# Editing a minibinder against a DUF2642 protein

The target is a DUF2642 domain-containing protein from a Syntrophomonadaceae bacterium: MDGRRLFTLLLLLILIRSKSQPLPNPDLPPAPMKFGDHLLTLINHQVTVHTTSSSSFQGILTAVNPDFLTLSQRVNPPQAAFIPLHMIAAVTVSVPQLFSPE

The starting design is an 87-residue minibinder: SEEELDKKTSEFFKGIAELFAEIQRRSKEQRPKTSAEFIEIVRKVMKESGLNSAFSVEKNEEGNNVLVFTFFLPGGIILIIKAVASD

Computed backbone of the complex, before any changes:
């Protein structure tokens, strides 16, 4: 009966699929979502971003805009990382529980 | 083109969502009792999916299985999902 944890992952992935934004002119087909738009579903989740320069940044995803994303890093003192989207080689998302028997 | 890359990326994310929906559907039908049984469901769904992807299992420091989903997106970006499966 642990469908809530699998359901939580499914909700994350539904949010990754994000609704297409309404067009200002409905006679035009909707523009496809950009990679950054799919990342919006990960806001407030723990991620690790790996750059093309082989750097990695771990933190809570707090913002995504067209040019960069922001991580809140749990270090002392707390810091923010701003990572240009064009530098991203990989994103790792951590999900604390996918399956647990009940 | 950039527009074509964005279309392929969106289709890939839709495929990921369908993959996890299928895992959920089979899990509800088969009602695995252990993480090992759940992992075998995942392996079969991943193999059948047709996505440019890989699946592996690790152990964390607590001894629980960690399921590692690796998705090779159009444009070369890699999406990795690490999810804990505990008994």
């Amino acid at each position: 009966m642990d469908g809530r944890r699998l359901f939580t992952l499914l909700l994350l992935l539904i949010l990754i699929r994000s609704k297409s934004q309404p067009l200002p002119n409905p006679d035009l087909p909707p523009a496809p979502m950009k990679f950054g738009d799919h990342l919006l579903t990960l806001i407030n989740h723990q991620v690790t971003v790996h750059t093309t320069s082989s750097s990695s940044f771990q933190g809570i995803l707090t913002a995504v805009n067209p040019d960069f994303l922001t991580l809140s890093q749990r270090v002392n003192p707390p810091q923010a990382a701003f990572i240009p989207l064009h530098m991203i080689a990989a994103v790792t998302v951590s999900v604390p529980q996918l399956f647990s028997p009940e | 083109s950039e527009e074509e890359l964005d279309k392929k990326t969106s289709e890939f994310f839709k495929g990921i969502a369908e993959l996890f929906a299928e895992i959920q559907r089979r899990s509800k039908e088969q009602r695995p009792k252990t993480s090992a049984e759940f992992i075998e469901i995942v392996r079969k769904v991943m193999k059948e999916s047709g996505l440019n992807s890989a699946f592996s299992v690790e152990k964390n420091e607590e001894g629980n299985n960690v399921l590692v989903f690796t998705f090779f997106l159009p444009g070369g970006i890699i999406l990795i999902i690490k999810a804990v499966a505990s008994d």

The site has two main parts. The binder's third strand and the loop after it form backbone hydrogen bonds along target residues A89 to F99, while binder side chains gather around the target's L98 and F99. Meanwhile, the binder's first helix lies across target P32, K34, F35 and H38 and reaches a hydrophobic stretch near the target's N-terminus.

Every structure and every effect on binding here comes from a computational prediction, not a measurement. Each variant is built on the best design so far, the incumbent, and compared with it.

## I23→E, I81→A and A83→R

What happens when two charges arrive and an isoleucine shrinks? The variant underperforms the starting design badly in silico, and no reliable complex emerges.

In the third strand, binder A83 originally rests against target V95 and L98, while I81 grazes target V93 and V95. Arginine may suit that greasy surface poorly. Binder I23 has no steady target contact, so any harm from E23 could be indirect.

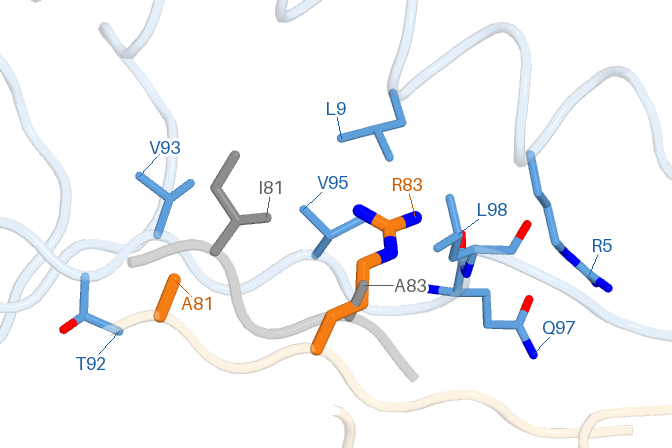
A83→R and I81→A are laid onto the earlier pose, with old side chains gray, new ones orange and target residues, including V93, V95 and L98, blue. Dashes in these pictures mark polar contacts in a single prediction; the discussion ignores those that don't recur across predictions.

## E2→D, I77→M and S86→T

How much do three conservative edits matter? A great deal: this variant is expected to be a much weaker binder.

Shortening binder E2 removes its salt bridge to target K34, and the first helix also loses packing against target L9, L13 and I16. Binder M77 keeps target F35 and adds I88, and T86 adds a hydrogen bond to target F99, but these gains apparently do not compensate.

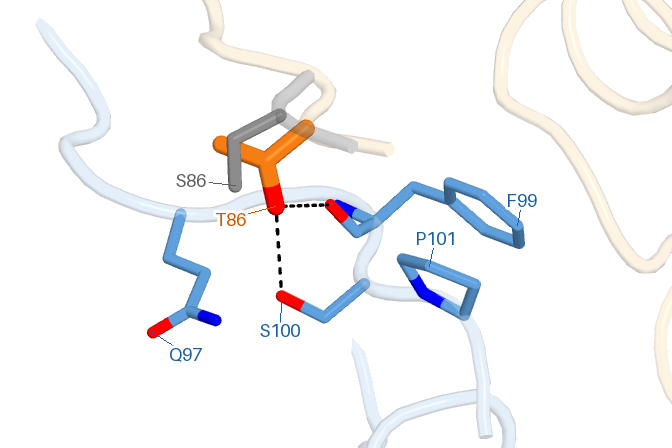
S86→T is shown with target Q97, F99, S100 and P101.

## I23→N, I78→L and A83→M

What does a polar helix residue do alongside two hydrophobic strand edits? The combination underperforms in silico.

Binder N23 and M83 both reach target F7, and L78 preserves the backbone pairing with target A89 and V91. However, the first helix gives up target L9, I16 and R17, which may outweigh the new packing.

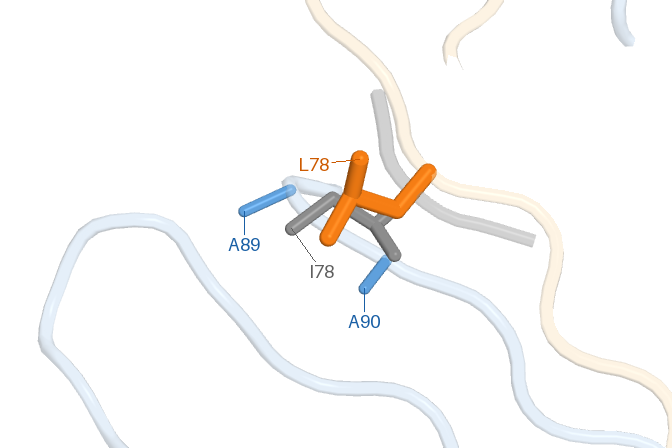
I78→L appears beside target A89 and A90.

## F20→H, A21→Q and L73→M

How does a more polar first helix fare with methionine in the second strand? The result is expected to be a far weaker binder.

Binder F20 lies against target L9 and L13, whereas H20 meets target F7, T8 and L11. Binder Q21 only brushes target L15, and M73 loses the leucine's contact with target F35. Poorer hydrophobic packing at either location could be responsible.

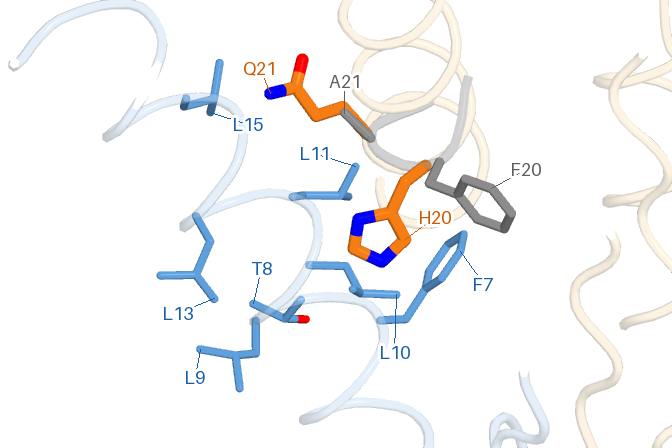
F20→H and A21→Q are drawn with target residues including F7, L9, L11 and L13.

## D6→E, T9→N and S86→T

Can these polar residues each take a slightly larger side chain? Together, the edits underperform in silico.

Binder E6 keeps its charge but loses the salt bridge to target K34, suggesting that reach matters here. Binder S10 also loses its hydrogen bond to target H38, which position 9 still only skims. Binder T86 adds hydrogen bonds to target Q97, F99 and S100 without rescuing the variant.

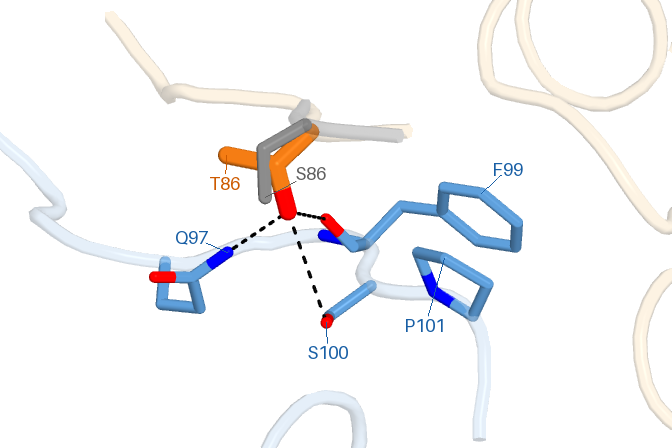
S86→T sits among target Q97, F99, S100 and P101.

## E3→M, I78→T and A83→N

What comes of a more polar third strand and a methionine near the N-terminus? A weaker binder is expected.

Binder M3 settles against target P32, and T78 keeps the strand pairing. Binder N83 hydrogen-bonds to the backbone of target V95, P96 and L98, but its neighbor V84 loses a backbone bond to target V95. The asparagine may be competing with the existing pairing.

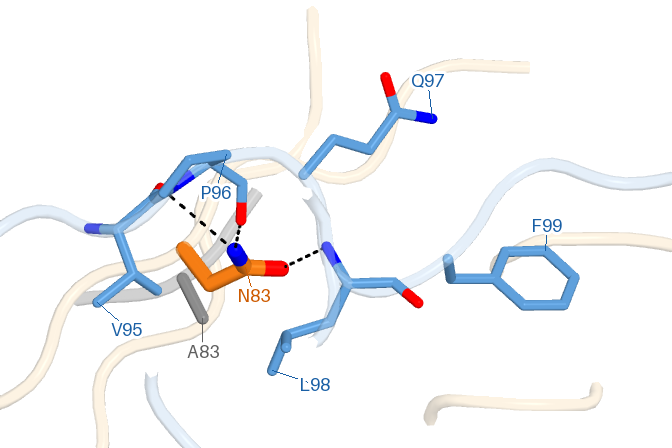
A83→N is shown against target V95 through F99.

## I81→T, S86→H and D87→G

Does reworking the binder's C-terminal end change anything? The variant performs about the same in silico, so the starting design remains the incumbent.

Binder H86 keeps the backbone bond to target F99 and adds packing against Q97 and S100. Binder positions 81 and 87 make only glancing contact before and after, which may explain their tolerance.

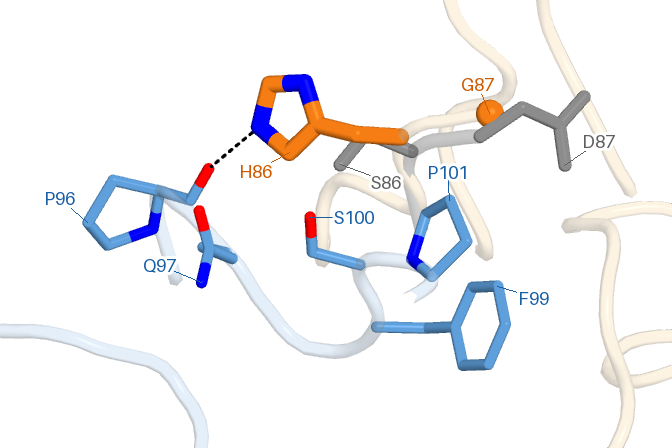
S86→H and D87→G appear with target Q97, F99, S100 and P101.

## K14→D, A83→G and V84→K

What follows from a charge reversal in the first helix, plus glycine and lysine in the third strand? This variant outperforms the starting design in silico and becomes the incumbent, carrying all three edits forward.

Binder K14 sits loosely by target R17, whereas D14 hydrogen-bonds to target S18 and may relieve repulsion between like charges. Binder G83 gives up most of its packing, and K84 keeps backbone bonds to target L98 and F99 but not V95. With so much contact lost, the gain has no clear explanation.

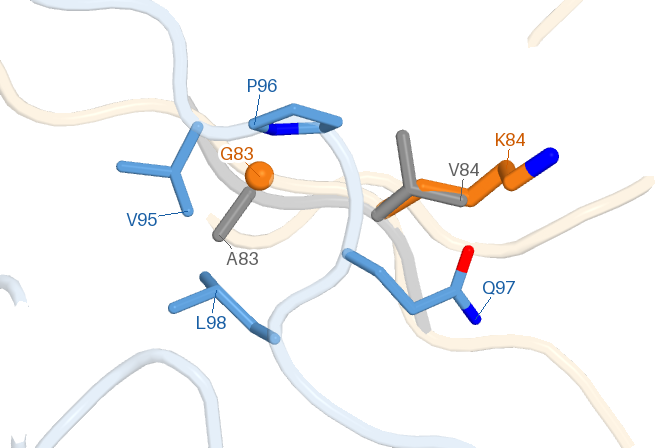
V84→K and A83→G are drawn beside target V95 through L98.

## E3→D, L79→F and I80→S

How does the design respond when one strand residue grows, its neighbor shrinks and a helix acid shortens? It is expected to be a stronger binder, and all three edits pass into the new incumbent.

Binder L79 only grazes target V91 and V93, but F79 presses against both and reaches target L42. The larger ring plausibly fills out this hydrophobic patch, though its effect is not isolated. Binder S80 retains the backbone bonds to target V91 and V93, and D3 stays peripheral. Some first-helix contacts disappear, including the salt bridge from binder E2 to target K34.

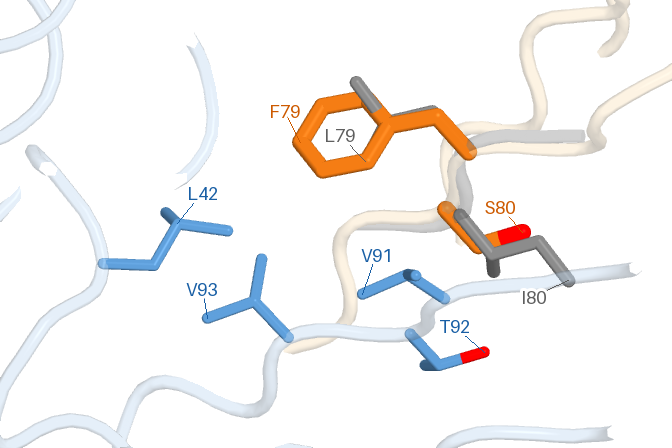
L79→F and I80→S are shown with target L42, V91, T92 and V93.

## F13→I, L73→I and G83→N

What do two isoleucines and an asparagine bring? The variant underperforms severely in silico, with no dependable placement on the target.

In the incumbent, binder F13 and L73 both lean on target F35, and F13 also meets target H38. Isoleucine branches close to the backbone and may not reproduce that fit. Binder N83, replacing a glycine near target V95 and L98, could also contribute.

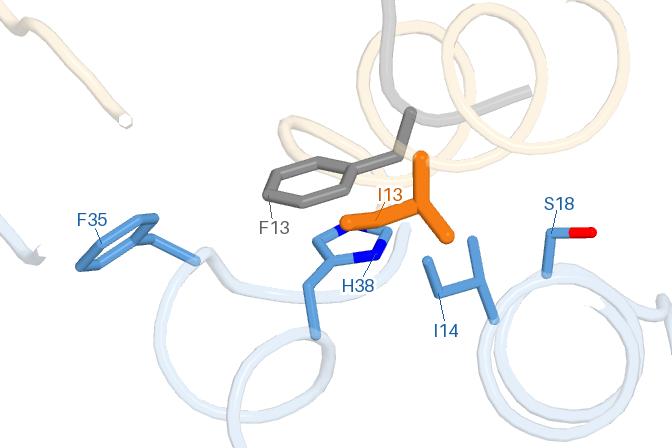
F13→I is laid onto the earlier pose near target I14, S18, F35 and H38.

## D6→E, K84→L and A85→V

Does a greasier strand end work with a longer acid in the first helix? This combination is expected to be a weaker binder.

Binder V85 gains packing against target F99, but L84 loses its backbone bond to that residue. Binder E6 again fails to form the salt bridge to target K34. The added hydrophobic contact seems not to repay those polar losses.

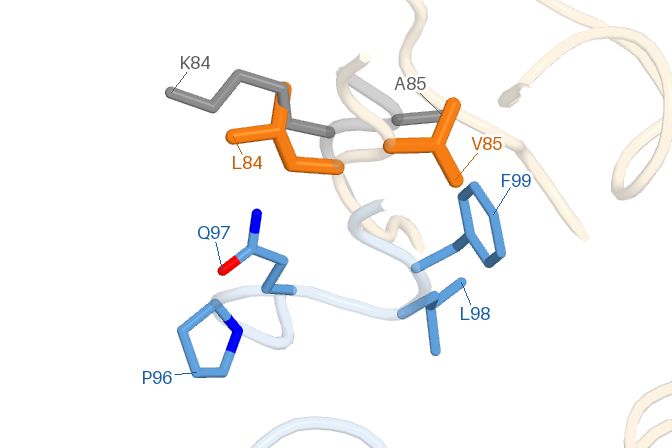
K84→L and A85→V lie alongside target P96 through F99.

## E2→N, K7→R and F69→V

What if a second-strand ring is removed along with two early helix edits? The variant roughly ties in silico, and the incumbent stays.

Binder F69 contacts target L98 in the incumbent and V69 does not, so that contact looks dispensable. Binder positions 2 and 7 have little hold on the target either way.

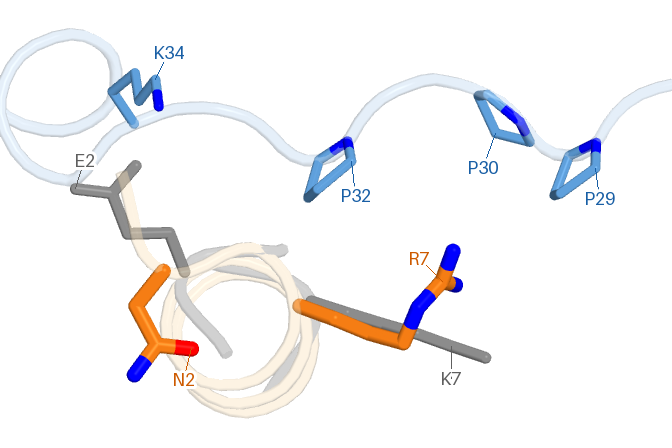
K7→R and E2→N are shown near target P29, P30, P32 and K34.

## A21→V, F38→Y and F69→L

Do a valine and two phenylalanine replacements shift the balance? Predicted binding is about unchanged, and the edits are not kept.

In the second helix, binder Y38 meets target F99 as phenylalanine does, so the hydroxyl appears tolerated. Binder L69 only skims target L98, again suggesting that this ring is optional. Binder position 21 still makes no steady contact.

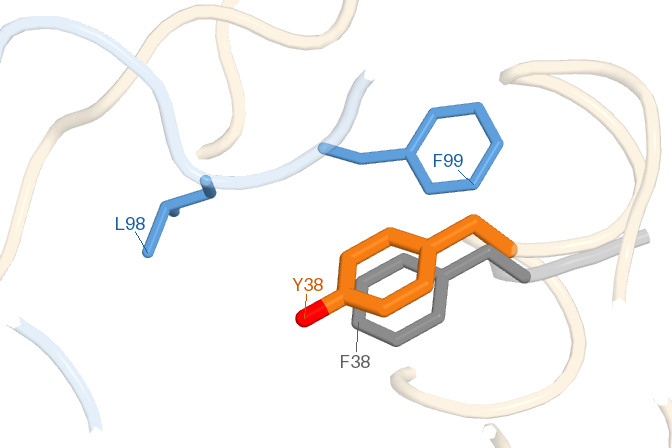
F38→Y is drawn with target L98 and F99.

## D6→V, K33→Y and K82→Q

What happens when three charged residues turn neutral? The variant is expected to be a much weaker binder.

Binder Q82 adds a hydrogen bond to target S94, and Y33 remains marginal in its loop. But binder V6 cannot form a salt bridge with target K34, and the pose shifts: binder S10 loses its bond to target H38, and F13 leaves target F35. The acid may help hold the helix in register.

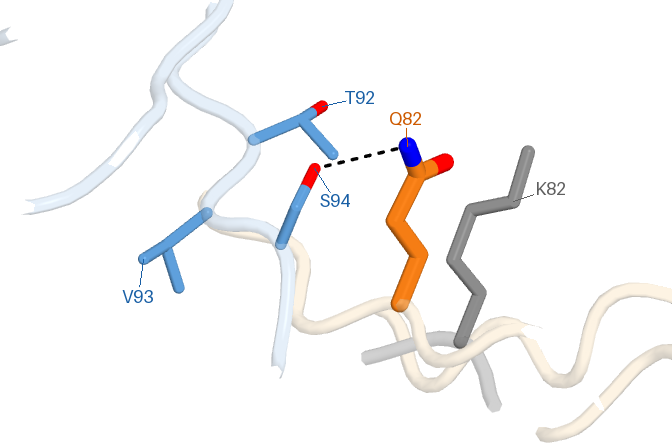
K82→Q appears beside target T92, V93 and S94.

## D6→W, F38→W and K84→H

Is there room for two tryptophans and a histidine? The variant underperforms by a wide margin in silico.

Binder W38 adds target L98, and H84 bonds to the backbone of target P96. Binder W6 rests against target K34 and F35 but offers no salt bridge. Binder S10 also loses its bond to target H38, and F79 loses target V91, so the bulk may displace more useful contacts.

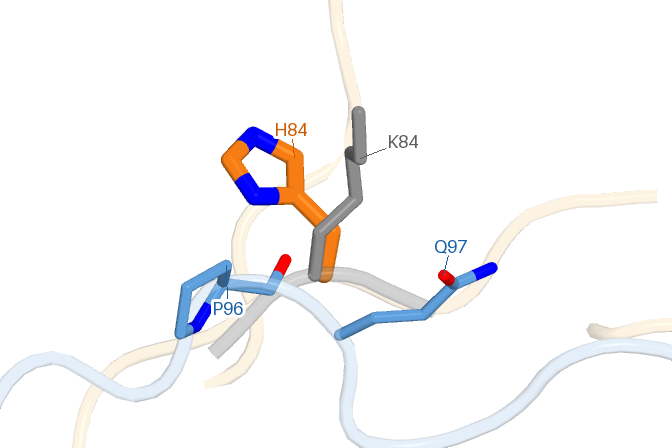
K84→H is shown with target P96 and Q97.

## D6→E, F13→V and D87→E

How do two longer acids and a smaller hydrophobic residue fare? A far weaker binder is expected.

Binder V13 keeps target H38 but no longer reaches F35. Binder E6 lacks the salt bridge to target K34, and S10 loses its bond to target H38, thinning three neighboring interactions at once. Binder E87, like the aspartate, only brushes target P101.

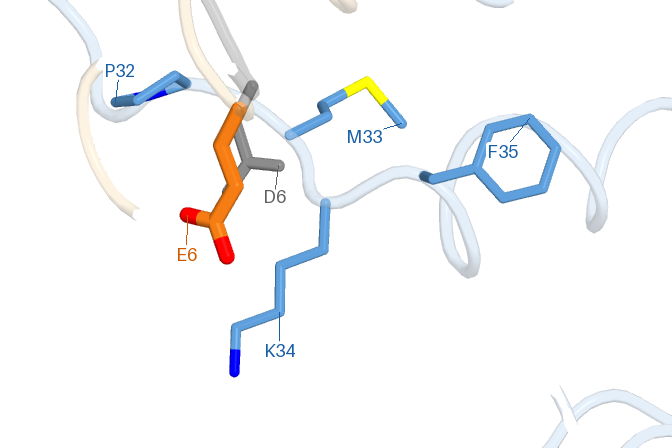
D6→E sits next to target P32 through F35.

## K33→P, F79→D and D87→E

What does an acid in the third strand do alongside two loop edits? The variant underperforms heavily in silico and yields no trustworthy complex.

Binder F79 covers target L42, V91 and V93, where aspartate would place a charge against nonpolar side chains. That is a likely cause, although proline could also distort its loop. Binder K33 and D87 hardly engage the target in the incumbent.

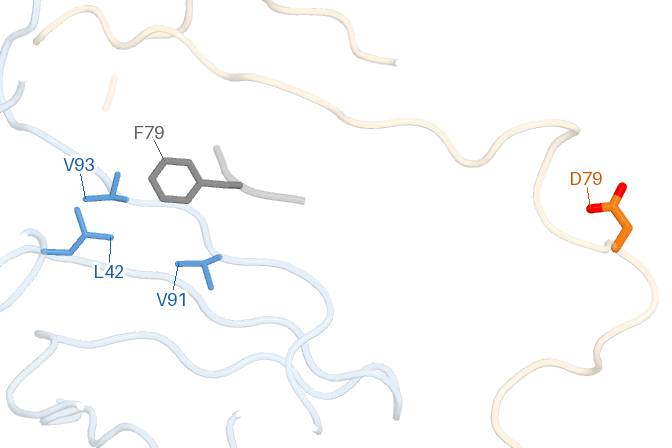
F79→D is laid onto the earlier pose beside target L42, V91 and V93.

## K7→L, D14→Q and T34→S

What is the effect of removing two helix charges and trimming a loop residue? The variant is about level in silico, and the incumbent stands.

Binder D14 has no steady contact in the incumbent, while Q14 lies against target R17. Binder A17 trades target L15 for L13, and binder L7 and S34 remain at the fringe. The acid at position 14 therefore seems unnecessary here.

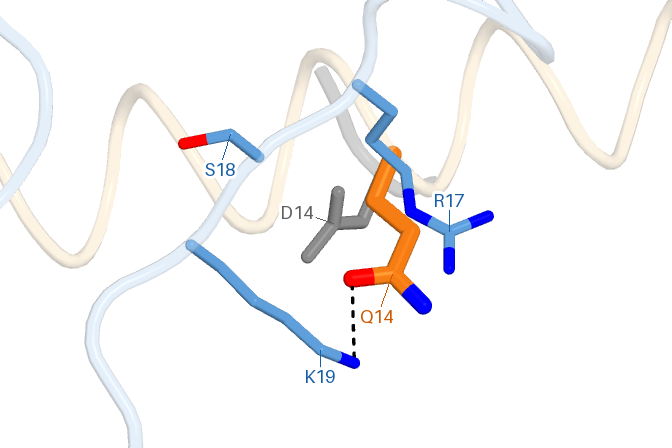
D14→Q is drawn with target R17, S18 and K19.

## The final design

The best design overall carries E3→D, K14→D, L79→F, I80→S, A83→G and V84→K. It is expected to be a stronger binder than the start, and its interface is predicted with confidence.

Its sequence is: SEDELDKKTSEFFDGIAELFAEIQRRSKEQRPKTSAEFIEIVRKVMKESGLNSAFSVEKNEEGNNVLVFTFFLPGGIIFSIKGKASD

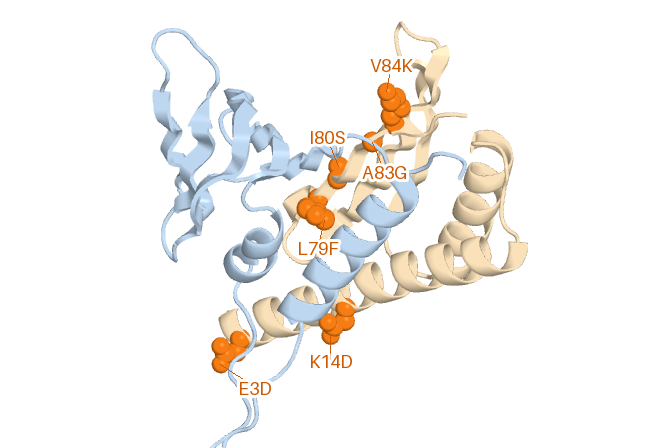
The whole final complex shows the target in pale blue and the binder in pale orange, with side chains that differ from the start as orange spheres.

## What this target wants from a binder

The predictions favor an extended backbone pairing, from binder positions 78, 80, 82, 84 and 86 to the target's A89–F99 stretch. Because these bonds use the main chain, they can survive quite different side chains. Alongside them, a large hydrophobic residue such as F79 suits target L42, V91 and V93. The best design has glycine at binder position 83, and every variant with something larger than alanine there underperforms.

On the first helix, the predictions favor binder D6 paired with target K34, S10 hydrogen-bonded to target H38, and aromatic F13 against target F35 and H38. Hydrophobic binder L73 and I77 also cover target F35, while phenylalanine or tyrosine at binder position 38 meets target F99. Binder positions 7, 14 and 69 appear more forgiving.

Since the edits come in groups, single-position lessons remain inferences. Still, the predictions argue against replacing binder D6, even with glutamate, against shrinking F13, and against putting an acid at position 79. Extra contacts elsewhere do not make up for losing the D6 salt bridge in any variant tried.